Fitting a nanobody to a bacterial anti-sigma factor antagonist

An oily patch ringed by charges poses a chemical problem: a binder has to cover the nonpolar atoms without stripping water from charged groups that then find no partner. The helical site on this bacterial anti-sigma factor antagonist mixes leucines and aromatic side chains with several acids and a few basic residues. The binder was a nanobody, and each variant was compared with the parent, the best design up to that point. All structures were computed, and effects on binding were inferred from those models rather than measured.

Target sequence: MKIKTQEYDELTVVELQGEMTSDFTEMLRNTLENVVSKRKPGIILDMSQVAFVDSKGLELLLWARDYSNENSCAFKVAGLTENCEKILEITGLYKEFDKYAELSQAVRSMA

Starting nanobody: QVQLVESGGGLVQAGGSLTLSCVASGRSLSSYGMGWFRQAPGKEREFVAAITRYLLITNYADSVKGRFTISRDDAKNTVYLQMNSLKPEETAVYYCAALYFAPDLSNADNYDYWGQGTQVTVSS

Residues are numbered sequentially along each chain, not by an antibody scheme. In the starting model, the nanobody's CDR2 loop lay along the target from S55 to D66, while CDR3 reached target residues E26, R29, L60, W63 and E70.

The CDR2 substitution T52->S was predicted to be tolerated. Serine kept threonine's hydroxyl group, and with it the hydrogen bond and packing against the target's E59. Binder L55 lost its packing on the same glutamate at no apparent cost. With nothing gained, the parent kept threonine.

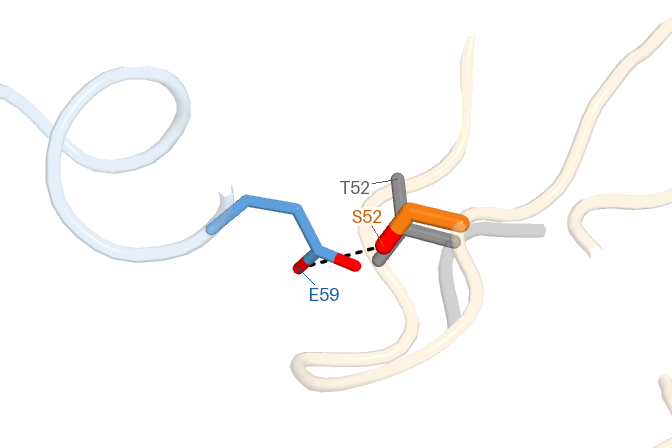
T52->S beside target E59, with the old side chain gray, the new one orange and target residues blue. Here and below, any dashes link polar atoms that lie close in one sampled model; a bond that most other predictions lack is treated as absent in the text.

I57->L, also in CDR2, was predicted to be damaging and was dropped. Isoleucine had rested against target S55, whereas the leucine variant could not be placed on the target with confidence. That small contact does not explain why moving one methyl branch had this effect.

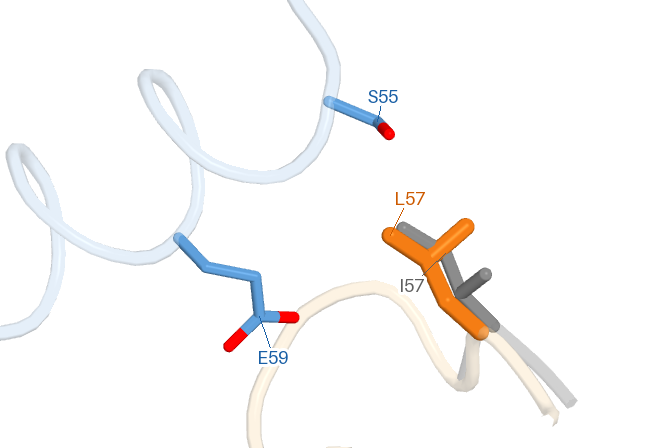
I57->L near target S55 and E59.

In CDR3, A102->P was predicted to be advantageous, giving a new parent. Alanine had only grazed the target's R29, but proline packed against L60 and W63. Its ring offers a compact nonpolar surface and restricts the backbone, so it may have both filled space beside the tryptophan and steadied the loop.

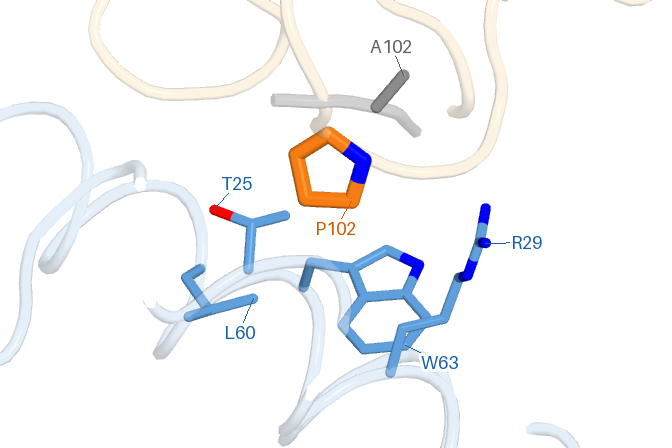
A102->P with target T25, R29, L60 and W63.

Together, Y100->S and F101->E in CDR3 were predicted to be damaging. Y100 had packed on target Y67 and hydrogen-bonded to E70, while serine just brushed W63. F101 had lain across target R29, E33, W63 and Y67. Glutamate formed a salt bridge with R29 but also sat near the negative E33. One ion pair was probably poor compensation for two aromatic rings, and the parent was retained.

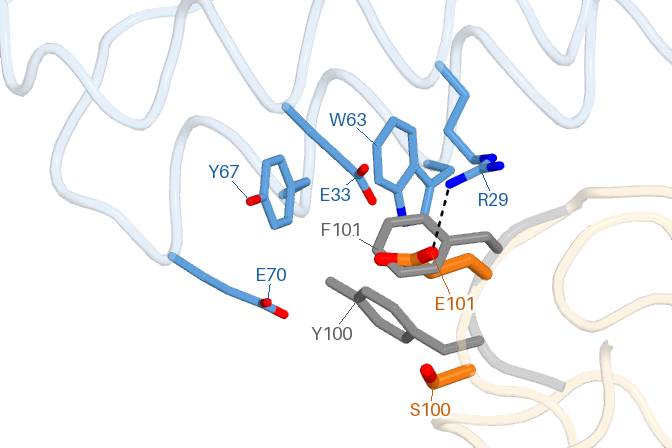
Y100->S and F101->E among target R29, E33, W63, Y67 and E70.

Pairing T52->S with P102->G was predicted to be damaging, so neither was kept. Serine again preserved the contacts with target E59, but glycine gave up the packing on L60 and W63 and only skimmed R29. Since T52->S alone had been tolerated earlier, the missing proline ring was the likelier cause.

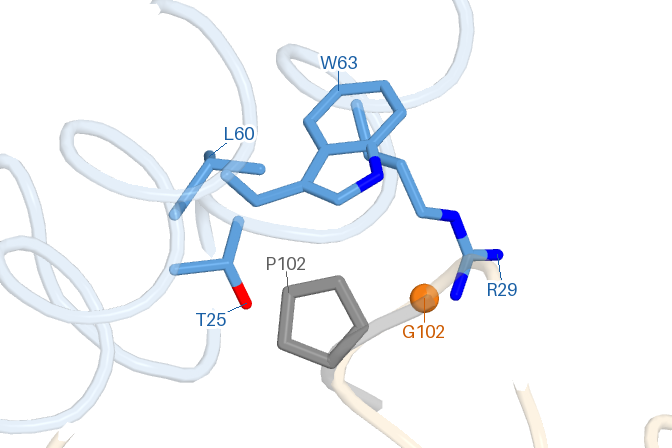
P102->G with target T25, R29, L60 and W63.

For the CDR2 pair Y54->V and I57->E, the predicted effect was severely damaging, and the variant was discarded. Y54 had packed on target E59, L62, W63 and D66, with hydrogen bonds to E59, D66 and the L62 backbone, and I57 had touched S55. No reliable binding position emerged for the variant. Valine lacks tyrosine's reach and glutamate brings charge to an acid-rich surface, so either could have contributed.

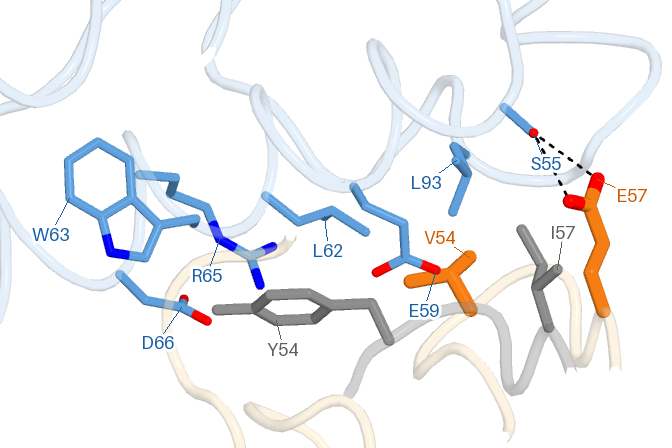
Y54->V and I57->E near target S55, E59, L62, W63 and D66.

L105->D in CDR3 was predicted to be advantageous and was carried forward. Leucine had made no consistent contact with the target, while aspartate came just within reach of K56. The contact was slight, but a negative side chain plausibly suited the neighborhood of that lysine better than a nonpolar one.

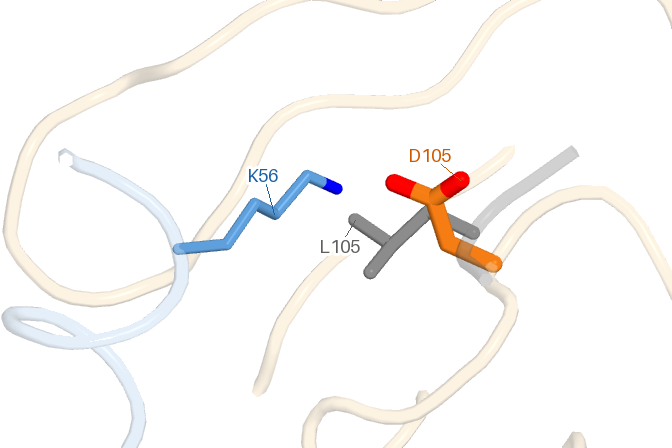
L105->D near target K56.

Two nanobody substitutions, N59->D in CDR2 and N107->D in CDR3, were jointly predicted to be advantageous, and both entered the parent. Neither position held a lasting contact with the target before or after, although binder F101 gained packing against target E33. The contacts offer no clear explanation, and the two effects cannot be separated.

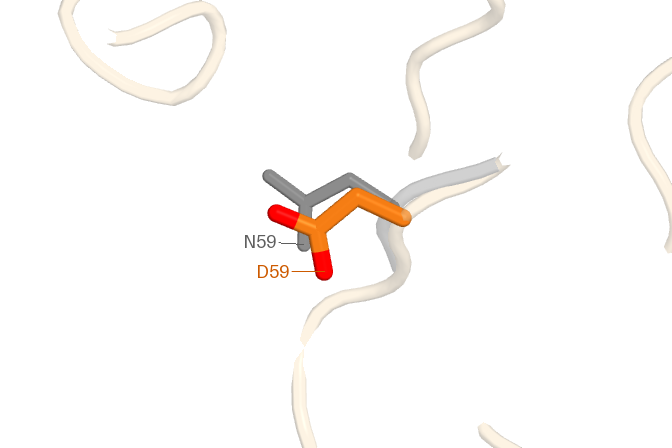
The nanobody's N59->D, with no target residue close enough to be drawn.

Combining R53->K and Y54->K in CDR2 was predicted to be highly damaging. R53 had formed salt bridges with target D66 and E70, and lysine kept only the first. K54 still touched target L62 but traded the rest of tyrosine's contacts for packing and a salt bridge with E96. The nanobody shifted, and backbone hydrogen bonds from positions 53, 54 and 55 to target E59 disappeared. New ion pairs apparently could not replace the original fit, and the parent stood.

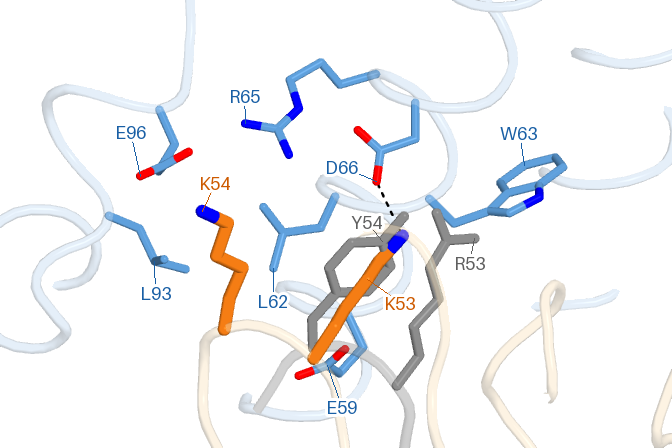
R53->K and Y54->K with target E59, L62, W63, D66 and E96.

On its own, P102->L was predicted to be damaging and was not adopted. Leucine packed against target E59 instead of L60 and W63, and neighboring binder F101 exchanged its contact with target E33 for one with T25. A larger nonpolar side chain seemingly could not sit where the ring had.

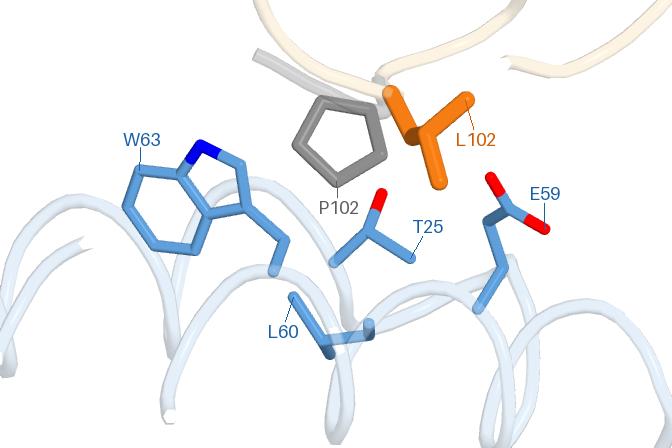
P102->L with target T25, E59, L60 and W63.

P102->M was likewise predicted to be damaging, leaving proline in place. Methionine lost the packing on target L60 and W63 and made only glancing contact with T25 and K56, while binder F101 picked up L60 and lost E33. This suggested that the position depended on shape or backbone restraint more than on hydrophobicity alone.

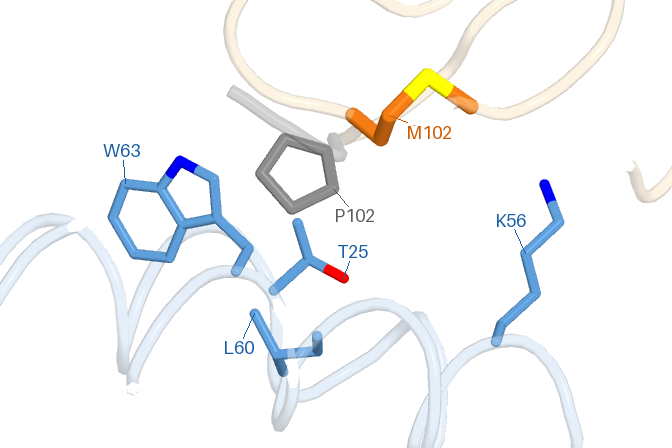
P102->M with target T25, K56, L60 and W63.

When F101->I accompanied P102->L, the result was predicted to be strongly damaging and was set aside. Isoleucine kept target R29 and W63 and swapped E33 for L60, while leucine left the proline's site for E26. Binder Y100 also lost target Y67, and D105 lost a salt bridge it had by then formed with K56. The penalty exceeded that of P102->L alone, suggesting that the aromatic ring at 101 helped position the loop.

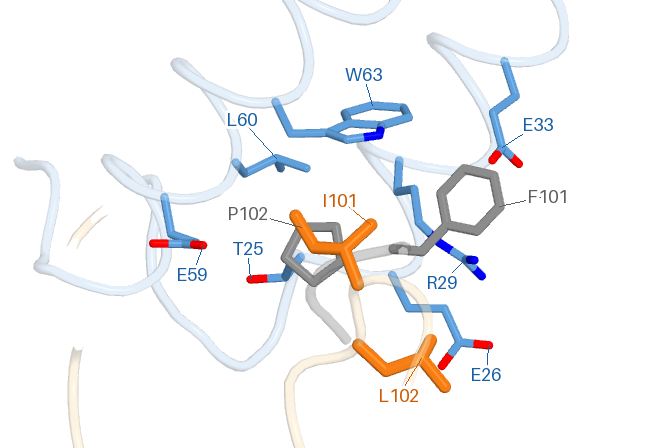
F101->I and P102->L with target E26, R29, E33, L60 and W63.

The CDR3 substitutions L99->G and P103->G were predicted to be advantageous as a pair, and this variant became the parent. Position 99 had no regular target contact either way. P103 had brushed target T25 and R29, and glycine brushed only T25. Elsewhere, binder L55 lost contact with target L93. These changes do not explain the gain, though extra backbone freedom may have helped residues 100 to 102 settle between the two glycines.

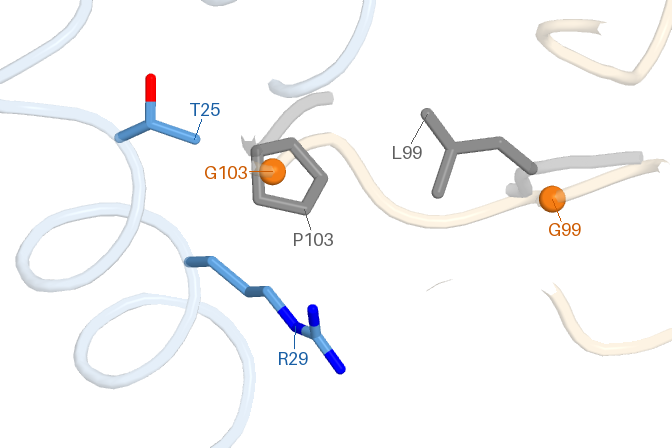
L99->G and P103->G, with target T25 and R29.

Y54->F was predicted to be damaging, and tyrosine stayed. Phenylalanine preserved the packing on target E59, L62, W63 and D66 and the backbone hydrogen bond to E59, but had no hydroxyl to donate a hydrogen bond to D66. That bond probably mattered, since the variant fell behind even as binder R53 gained a salt bridge with target E70.

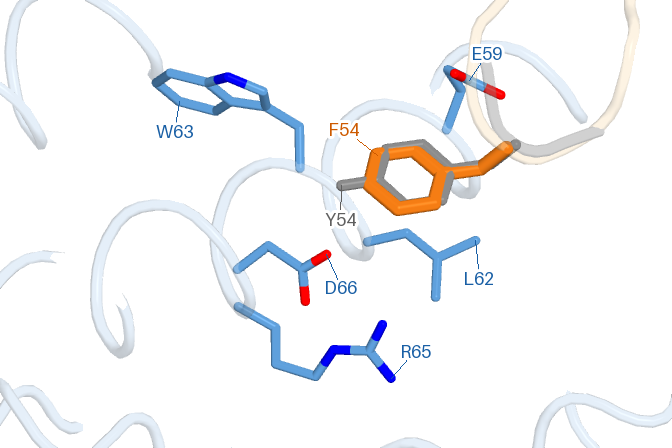
Y54->F with target E59, L62, W63 and D66.

Made in this parent, I57->L was predicted to be tolerated, though it did not displace isoleucine. Both side chains packed against target S55 and K56. Because the same substitution had been damaging in the starting design, its effect appeared to depend on the rest of the nanobody.

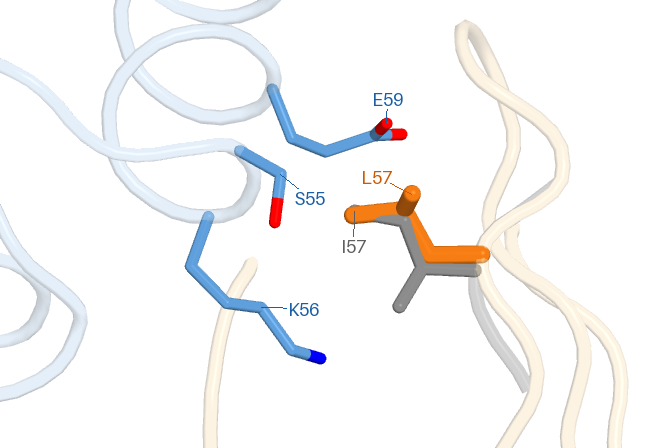
I57->L with target S55, K56 and E59.

Y100->F with F101->Y, which moved a hydroxyl from one ring to the next, was predicted to be damaging. F100 kept target Y67 and a backbone hydrogen bond with W63, but lost the packing on W63 and the hydrogen bond to E70. Y101 gained a hydrogen bond to target E33 and lost Y67. The new bond apparently did not cover those losses, so the parent's arrangement was kept.

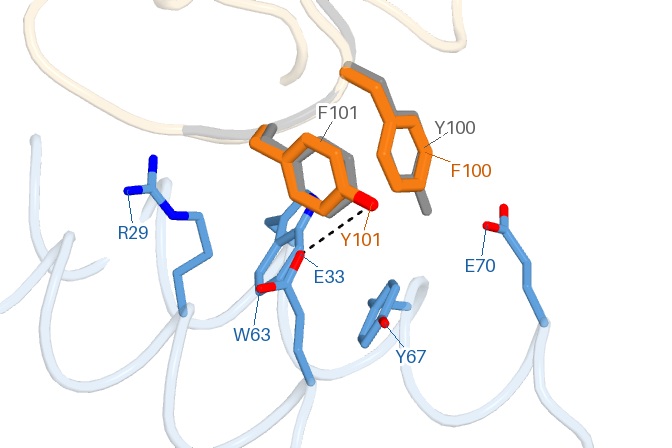
Y100->F and F101->Y among target R29, E33, W63, Y67 and E70.

The combination of T52->H and P102->N was predicted to be very damaging and was rejected. T52 had hydrogen-bonded to target E59, while P102 had packed on T25, L60 and W63 and made a backbone hydrogen bond with R29. The variant yielded no dependable complex. Histidine may have crowded E59, or polar asparagine may have suited the proline's site poorly.

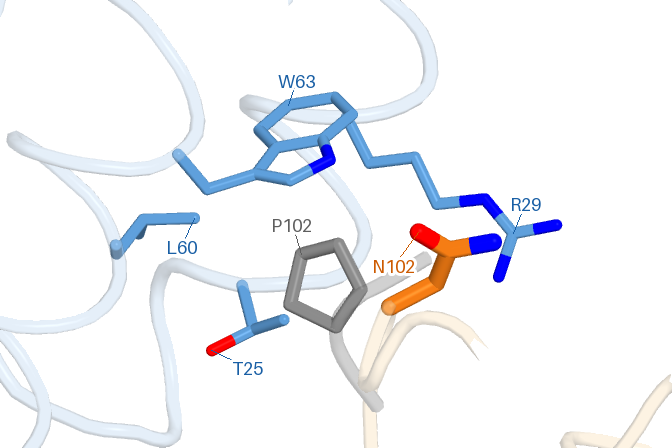
P102->N laid onto the parent's pose, with target T25, R29, L60 and W63.

F101->E together with P102->E was predicted to be severely damaging, and the parent was unchanged. Both original rings had packed against target W63, and without them the nanobody's placement became uncertain. Two carboxylates would probably be costly to bury there, especially near the target's own E33 and E59.

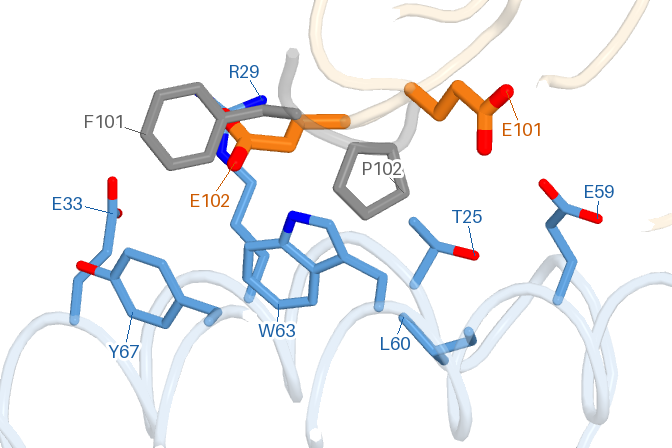
F101->E and P102->E laid onto the parent's pose, with target R29, E33, E59, L60 and W63.

In CDR3, G103->A plus N110->D was predicted to be heavily damaging, and neither was retained. Alanine grazed target T25 as glycine had, while aspartate lost asparagine's faint contact with R29. Binder Y100 lost its backbone hydrogen bond with target W63, F101 lost E33, and I57 lost K56. The loop may have been disturbed, but the blame cannot be assigned to either substitution.

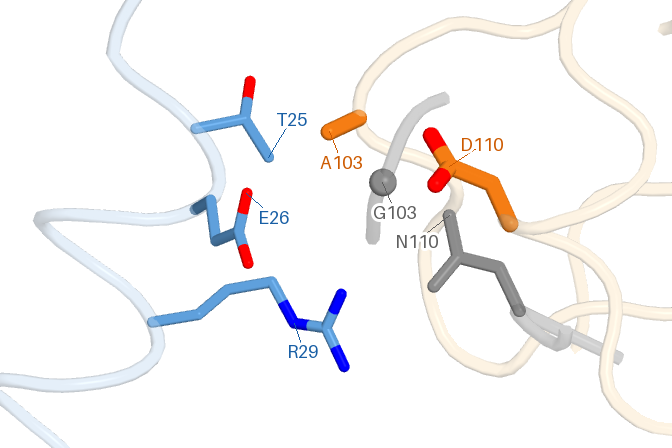
G103->A and N110->D near target T25, E26 and R29.

The best design overall carried N59->D, L99->G, A102->P, P103->G, L105->D and N107->D. It was predicted to be far better than the starting nanobody, with a confidently modelled interface.

Final nanobody: QVQLVESGGGLVQAGGSLTLSCVASGRSLSSYGMGWFRQAPGKEREFVAAITRYLLITDYADSVKGRFTISRDDAKNTVYLQMNSLKPEETAVYYCAAGYFPGDDSDADNYDYWGQGTQVTVSS

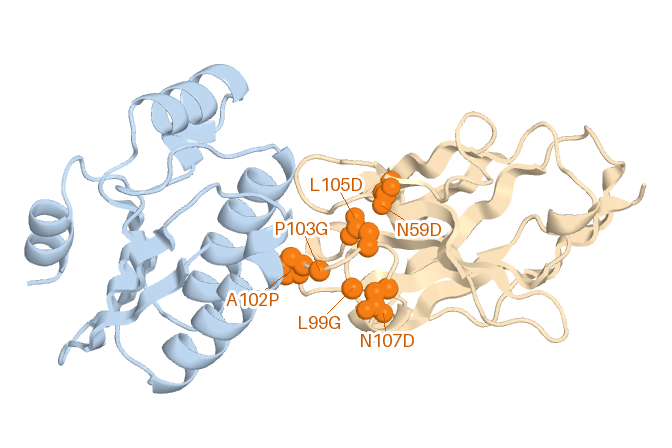
The final complex, with the target pale blue, the nanobody pale orange and side chains that differ from the start as orange spheres.

For this target, the predictions favor a binder that surrounds W63 with rings and gives the nearby acids polar partners. In CDR2, that means a small hydroxyl side chain at 52 for target E59, arginine at 53 and tyrosine at 54 for D66, and backbone hydrogen bonds from 53 to 55 to E59. Aliphatic side chains at 55 and 57 cover target L58 and L62, and S55 and K56, respectively. In CDR3, the models favor tyrosine at 100 reaching target E70, phenylalanine at 101 across R29 and W63, proline at 102 against L60 and W63, and aspartate at 105 beside K56. Glycines at 99 and 103 and aspartates at binder positions 59 and 107 were favored only as pairs, for less certain reasons. The predictions argue against removing the hydroxyl of Y54, replacing P102 with a smaller or longer side chain, and trading the interface's aromatic rings for charged residues, even where a new salt bridge forms.